# Mutating a nanobody against a DUF134 protein

The target is a DUF134 domain-containing protein from an Oscillospiraceae bacterium.

Target sequence: MPRPKKCRKVCRMPVADTFVANSAKGEAVVLTVDEYECIRLVDYQGFSQEQCAEYMQVSRATAQLICDTARKKLASALVNGYTIRIEGGDYHLCDGKETHCGCGGCQKYCQRKSDAE

Starting nanobody binder, numbered sequentially along the chain: EVQLVESGGGLVQTGGSLRLSCTASGSISSLDTMGWYRQVPGTQYELVAGIRDGDITAYEDSVKGRFTISRDNAKNTLYLQMNSLKPEDTGMYYCAGVRWNSPYDSWGQGTQVTVSS

Predicted complex (target, then binder):
Amino acid sequence: MPRPKKCRKVCRMPVADTFVANSAKGEAVVLTVDEYECIRLVDYQGFSQEQCAEYMQVSRATAQLICDTARKKLASALVNGYTIRIEGGDYHLCDGKETHCGCGGCQKYCQRKSDAE
Amino acid sequence: EVQLVESGGGLVQTGGSLRLSCTASGSISSLDTMGWYRQVPGTQYELVAGIRDGDITAYEDSVKGRFTISRDNAKNTLYLQMNSLKPEDTGMYYCAGVRWNSPYDSWGQGTQVTVSS
């Protein structure tokens, strides 16, 4: 099977990659890194889905689908008591040279190692 | 685990119609988000239409009003009805889906759609 190339621009990796449920069994919902980024931009930063799409360098339809999928996964985790794991997805990190990385003043997190080299 | 197989592609004249089908070897209901993607050679895969849970849809702007995505869990099949086809719709069309607990998509092998003038 060929590997599809779907690259979404992401400002930075999430601070935590696991949110453990204190309830019963160890099933986990997986939020991919690009799904996490959609939630961060839209639901935390207040971007419209169109602004989110522009930032992540994807179509508006793609951003809508990713965000709707992410919201459903989060809702499912809350309702069913699933652990949330954040991993995977097709993405590339912001190179730290953009003036608008959509992080709400997170330029320090968007800095690249190129300054140190 | 879930294998996806596309069918229904072919050669059609401008203004014509095609119906793509994507049949799953496992239960399609385990795939929370599904979509049709297309690739013009040398480009990234672009979402054409997506569907979540069988009723929330997203369409790429250039196909809105002409294409309809639908999902029939009882027949284990995802559909894309393509009407008013244009030469710009030419490409390899892939069915893809993702499980809620996996960081990886399942993808089909693709079906060629060629729209002649």

All structures and binding effects here are computed predictions, not measurements.

## 1. Positions 34 and 101

Should mutating the binder's methionine 34 to leucine and asparagine 101 to tryptophan be avoided?

Prediction: Yes, binding drops. In the parent, Met34 in CDR1 has no stable target contact, and Asn101 in CDR3 only grazes the target's Ala28 and Val30. The mutant has no reliable pose, so contacts cannot explain the loss.

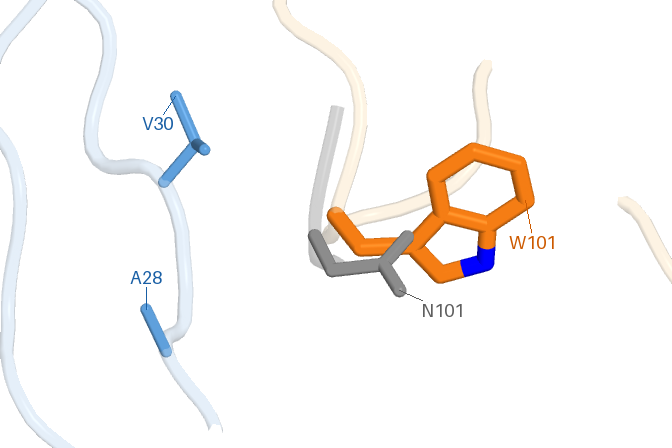
Asparagine 101 to tryptophan near the target's Ala28 and Val30, with the old side chain gray, the new one orange and target residues blue. Each close-up shows one of several predicted models, with close polar atoms joined by dashes; the text follows the consensus of the predictions, so the two can differ.

## 2. Positions 100 and 103

Should we expect weaker binding from tryptophan 100 to leucine plus proline 103 to histidine?

Prediction: Yes, weaker than the parent. Both sit in CDR3. Trp100 rests against the target's Glu27, Ala28, Val29 and Tyr82 and forms a backbone hydrogen bond with its Val30, while Pro103 lies against the target's Val30 and Glu87. With both replaced, the binding mode is uncertain.

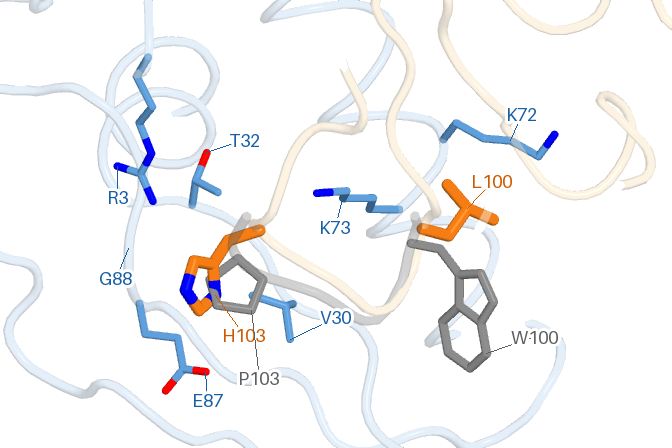
Tryptophan 100 to leucine and proline 103 to histidine, with target residues including Val30, Lys73 and Glu87.

## 3. Positions 100 and 105

Does tryptophan 100 to leucine with aspartate 105 to asparagine enhance affinity?

Prediction: No, it is comparable. Leu100 trades tryptophan's packing for contact with the target's Lys73 but keeps the backbone bond to its Val30, suggesting that the ring is dispensable here. Position 105, also in CDR3, has no lasting contact before or after.

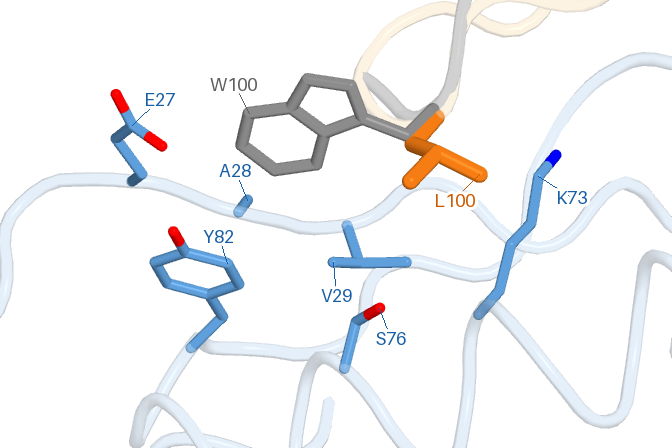
Tryptophan 100 to leucine, with target residues including Val29, Lys73 and Tyr82.

## 4. Positions 53 and 103

Is it best to avoid aspartate 53 to threonine with proline 103 to lysine?

Prediction: Not necessarily; the pair is neutral. In CDR2, Thr53 gives up aspartate's salt bridge to the target's Lys72, while Lys103 lies against the target's Glu87 and Gly88 instead of Val30 and Glu87. The bridge may be worth little, or the mutations may offset each other.

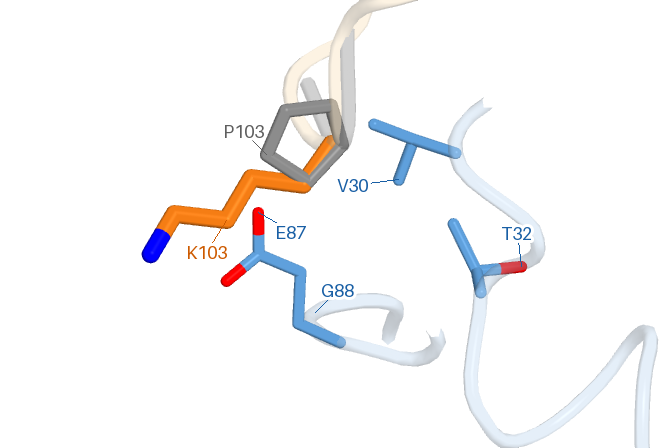
Proline 103 to lysine beside the target's Val30, Thr32, Glu87 and Gly88.

## 5. Position 33

Should the threonine 33 to serine mutant bind worse than the parent?

Prediction: No, about the same. This CDR1 residue stops packing against the target's Leu65 but still hydrogen-bonds to its Thr69. Serine keeps threonine's hydroxyl and lacks its methyl, so the methyl appears to add little.

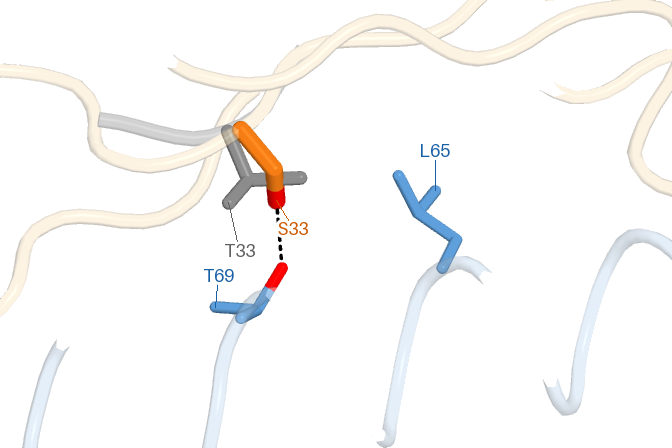
Threonine 33 to serine beside the target's Leu65 and Thr69.

## 6. Positions 53 and 101

Does aspartate 53 to serine with asparagine 101 to threonine improve affinity?

Prediction: Yes, it does. Ser53 loses the salt bridge to the target's Lys72, and Thr101, like asparagine, only skims the target's Ala28 and Val30. Neither explains the gain directly, although the binder's Trp100 shifts from the target's Glu27 and Val29 toward its helical Thr69, Lys72 and Lys73. This mutant becomes the parent.

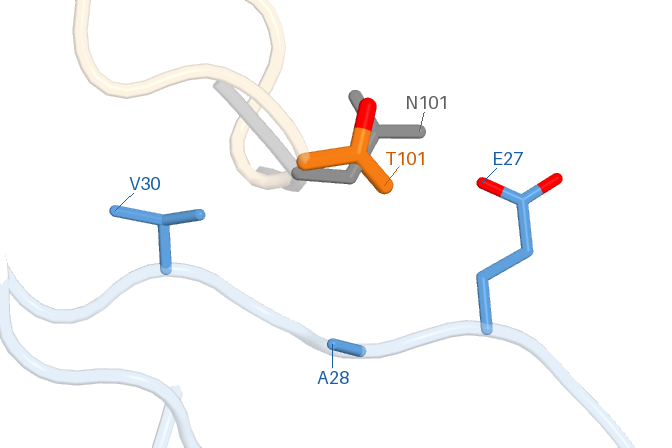
Asparagine 101 to threonine near the target's Glu27, Ala28 and Val30.

## 7. Position 52

Should arginine 52 to threonine be avoided?

Prediction: No, it boosts binding greatly. Arg52 in CDR2 lies against the target's Leu65 and Lys72, placing positive charge near positive charge. Thr52 keeps the Leu65 contact and both packs against and hydrogen-bonds to the target's Thr69. A short, neutral side chain probably fits this helix better while removing repulsion. The mutation is carried forward.

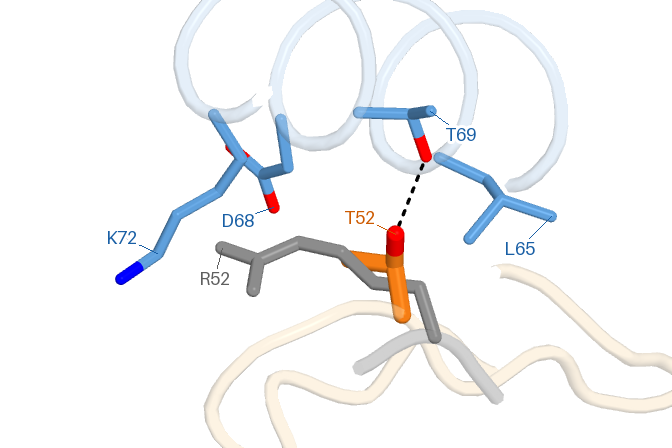
Arginine 52 to threonine with the target's Leu65, Asp68, Thr69 and Lys72.

## 8. Position 103

Would proline 103 to serine bind worse than the new parent?

Prediction: Yes, worse. Proline packs against the target's Val30 and Glu87, whereas serine only brushes them and their neighbours. The smaller, more flexible residue probably fills this spot less well.

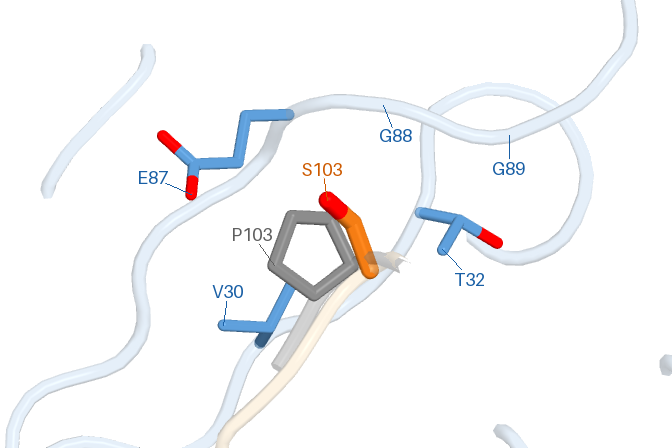
Proline 103 to serine, with target residues including Val30, Glu87 and Gly89.

## 9. Positions 33 and 100

Does threonine 33 to valine with tryptophan 100 to glutamate raise affinity?

Prediction: No, it is greatly diminished, and no dependable pose emerges. Valine removes a hydroxyl near the target's Thr69, and glutamate replaces a ring that lay against the target's Thr69, Lys72 and Lys73. Either could be responsible.

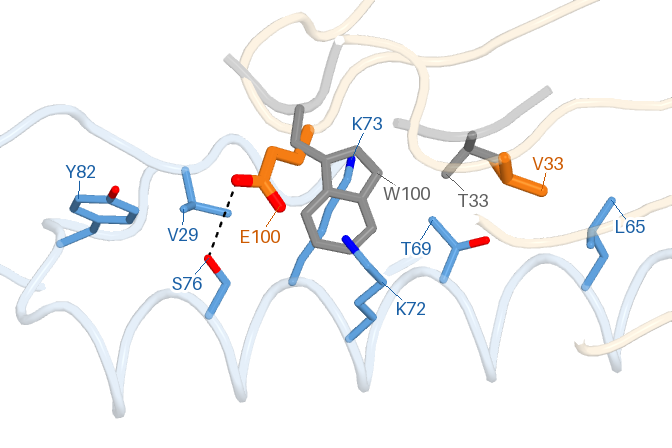
Tryptophan 100 to glutamate and threonine 33 to valine, with target residues including Leu65, Thr69 and Lys73.

## 10. Positions 102 and 105

Should we steer clear of serine 102 to valine with aspartate 105 to asparagine?

Prediction: Yes, binding drops sharply. CDR3 position 102 hardly reaches the target's Val30 either way. Unlike in the starting design, however, Asp105 now forms a salt bridge with the target's Lys5, which neutral asparagine loses. The binder's Thr52 also lets go of the target's Thr69. Both losses may contribute.

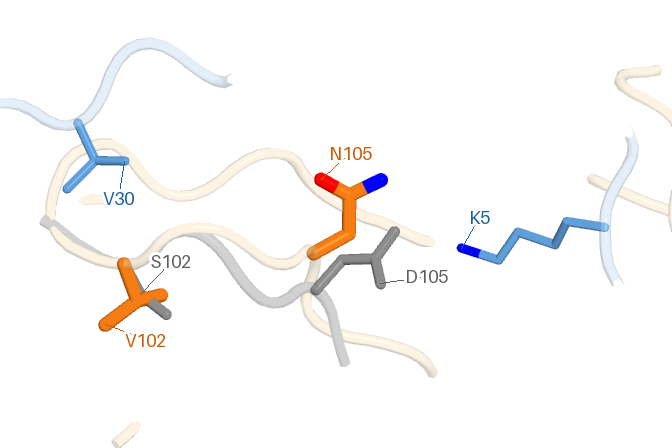
Aspartate 105 to asparagine and serine 102 to valine near the target's Lys5 and Val30.

## 11. Positions 102 and 103

Should serine 102 to lysine with proline 103 to lysine bind worse than the parent?

Prediction: Yes, far worse. Lys102 remains peripheral, and Lys103 leaves the target's Val30 while gaining a backbone bond to its Gly89. The binder's Thr52 and Trp100 both lose the target's Thr69. Since Lys103 was tolerated in mutant 4, the added charge at 102 or the different parent may matter.

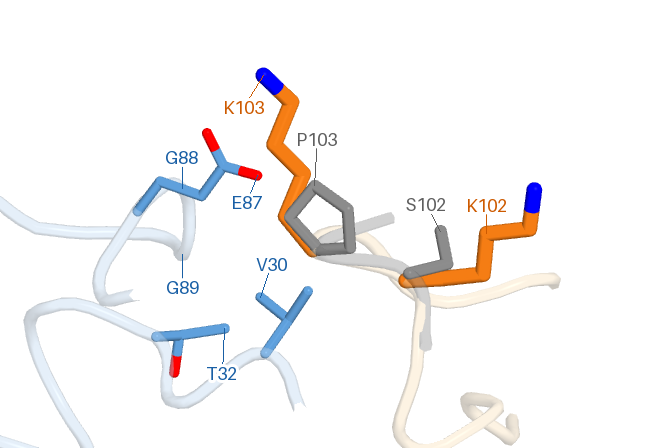
Proline 103 to lysine and serine 102 to lysine, with target residues including Val30, Glu87 and Gly89.

## 12. Positions 56 and 105

Does isoleucine 56 to asparagine with aspartate 105 to proline enhance affinity?

Prediction: No, it is diminished. Ile56 in CDR2 rests on the target's Asp68 and Lys72, which Asn56 scarcely reaches. Pro105 forfeits the salt bridge to the target's Lys5, and the binder's Tyr37 and Trp107 lose their packing on that lysine. Either mutation could account for the decline.

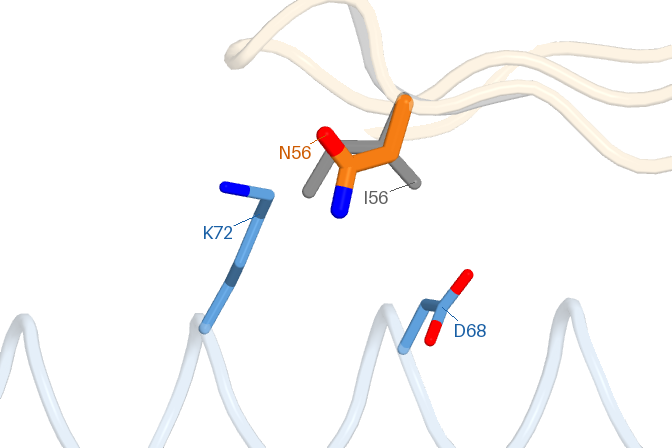
Isoleucine 56 to asparagine beside the target's Asp68 and Lys72.

## 13. Positions 58 and 100

Is alanine 58 to arginine with tryptophan 100 to glycine a pair to avoid?

Prediction: Yes, binding falls. Arg58 in CDR2 keeps alanine's contacts with the target's Gln64 and Leu65 and adds a salt bridge to its Asp68. Gly100 retains the backbone bond but has no side chain to pack against the target helix. That loss, or the broken bond between the binder's Thr52 and the target's Thr69, may outweigh the bridge.

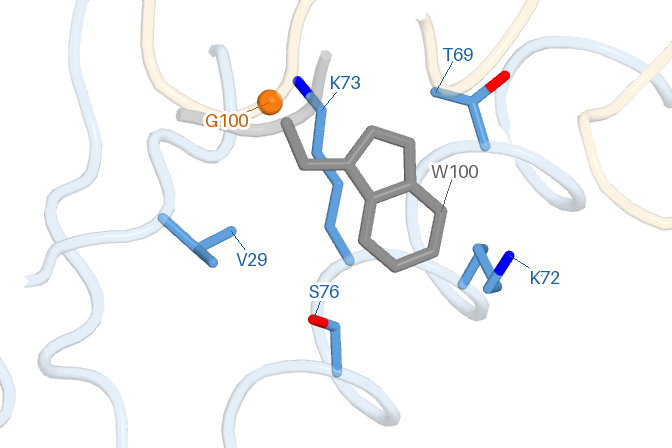
Tryptophan 100 to glycine, with target residues including Thr69, Lys72 and Lys73.

## 14. Positions 52 and 53

Would threonine 52 to proline with serine 53 to glycine weaken binding?

Prediction: Yes, it is weaker than the parent. Pro52 fits against the target's Leu65, Asp68 and Thr69 but has no hydroxyl to bond with Thr69. Gly53 largely gives up serine's contact with the target's Lys72. The missing hydrogen bond is a plausible cause, though this pair cannot isolate it.

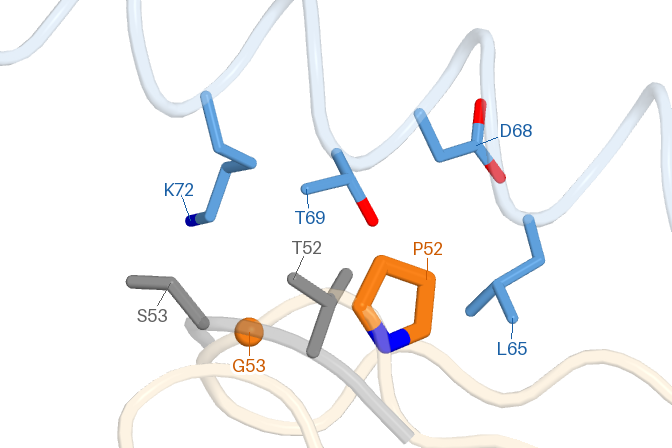
Threonine 52 to proline and serine 53 to glycine with the target's Leu65, Asp68, Thr69 and Lys72.

## 15. Positions 50 and 53

Does glycine 50 to methionine with serine 53 to glutamine improve affinity?

Prediction: No, it falls steeply, leaving no trustworthy pose. In the parent's CDR2, Gly50 just reaches the target's Leu65 and Ser53 lies against its Lys72. The larger side chains might crowd this helix, but the contacts cannot confirm that.

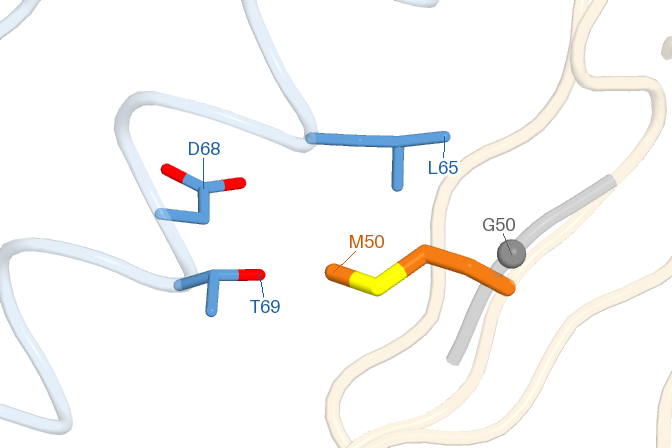
Glycine 50 to methionine near the target's Leu65, Asp68 and Thr69.

## 16. Positions 56 and 102

Should isoleucine 56 to arginine with serine 102 to tryptophan be avoided?

Prediction: Yes, binding drops. Arg56 gains a salt bridge to the target's Asp68 but loses isoleucine's contact with its Lys72. Trp102 adds bulk without new packing, and the binder's Pro103 slips off the target's Val30. The bridge apparently does not compensate.

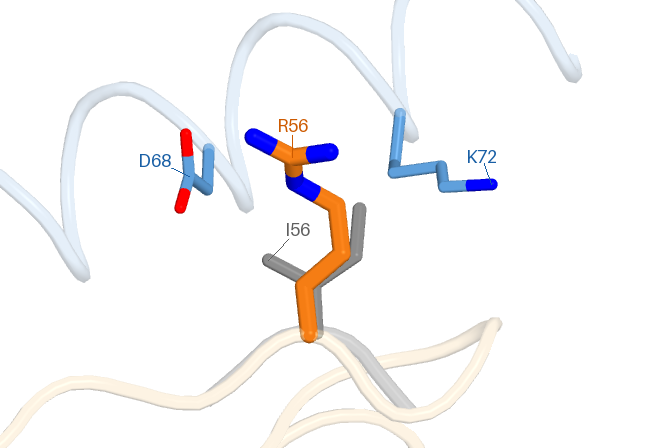
Isoleucine 56 to arginine beside the target's Asp68 and Lys72.

## 17. Positions 53 and 102

Should serine 53 to glycine with serine 102 to aspartate bind worse than the parent?

Prediction: No, it should bind better. Gly53 only grazes the target's Lys72, and Asp102 its Val30, so the gain seems indirect. The binder's Leu31 settles onto the target's Lys72 and Ser76 as Trp100 leaves that helix, and the binder's Thr33 regains its hydrogen bond to the target's Thr69. Neither mutation can be credited alone, and both enter the parent.

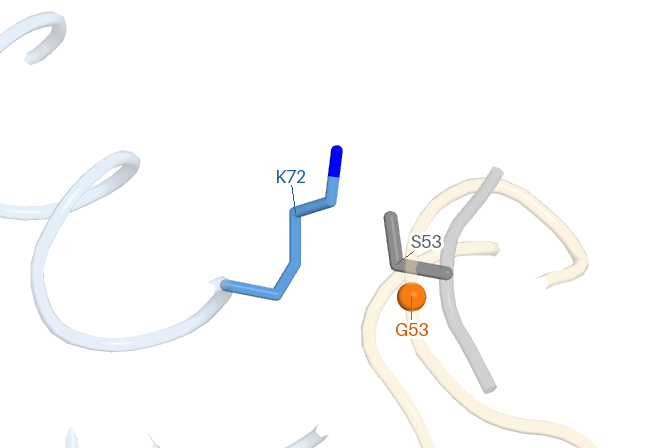
Serine 53 to glycine beside the target's Lys72.

## 18. Position 31

Does leucine 31 to tyrosine enhance affinity?

Prediction: No, it is greatly diminished. Leu31 in CDR1 nestles against the target's Lys72 and Ser76, while Tyr31 holds no stable contact. The larger, rigid ring probably cannot occupy the same spot.

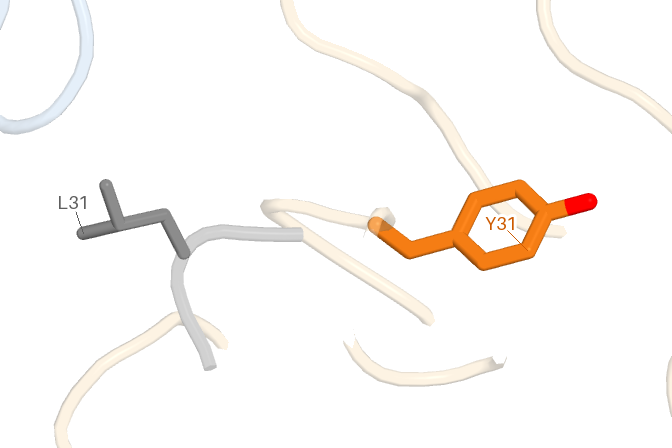
Leucine 31 to tyrosine, with the old binder laid onto the new pose and no target residue close enough to draw.

## The best design

Mutant 17 is the overall best, with a confidently modelled interface and far stronger predicted binding than the start. It carries arginine 52 to threonine, aspartate 53 to glycine, asparagine 101 to threonine and serine 102 to aspartate.

Final sequence: EVQLVESGGGLVQTGGSLRLSCTASGSISSLDTMGWYRQVPGTQYELVAGITGGDITAYEDSVKGRFTISRDNAKNTLYLQMNSLKPEDTGMYYCAGVRWTDPYDSWGQGTQVTVSS

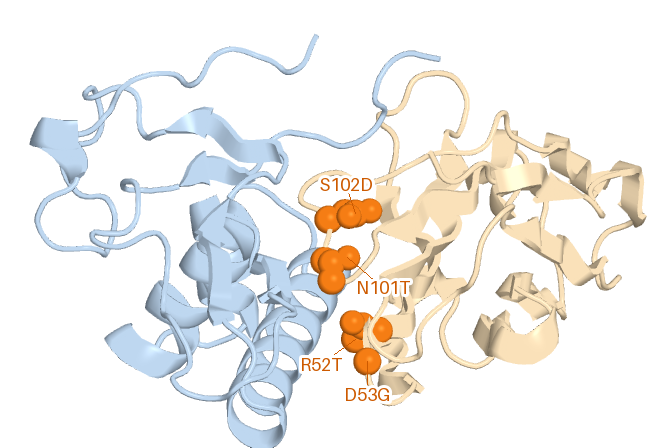
The whole final complex, with the target pale blue, the binder pale orange and side chains that differ from the start as orange spheres.

## What this target wants

Along the target's helical surface from Arg60 to Ser76, the predictions favor compact, uncharged side chains. The clearest case is the binder's Thr52, which joins a hydroxyl at position 33, threonine or serine, in bonding to the target's Thr69. The binder's Leu31, Leu47, Ile56 and Ala58 supply nonpolar packing, and position 53 does well with serine or glycine.

In CDR3, the predictions favor a hydrophobic residue at 100, with its backbone bonded to the target's Val30, and proline at 103 against the target's Glu87. The binder's Asp105 pairs with the target's Lys5, and its framework Asp61 with the target's Arg60.

The predictions argue against arginine at binder position 52, tyrosine at 31 and serine at 103, each compared through a single mutation. Paired mutations caution more tentatively against bulk at 50, 101 or 102, glycine or glutamate at 100, and losing Asp105 once it reaches the target's Lys5. A new salt bridge is no guarantee: both mutants that added one to the target's Asp68 are predicted to bind worse.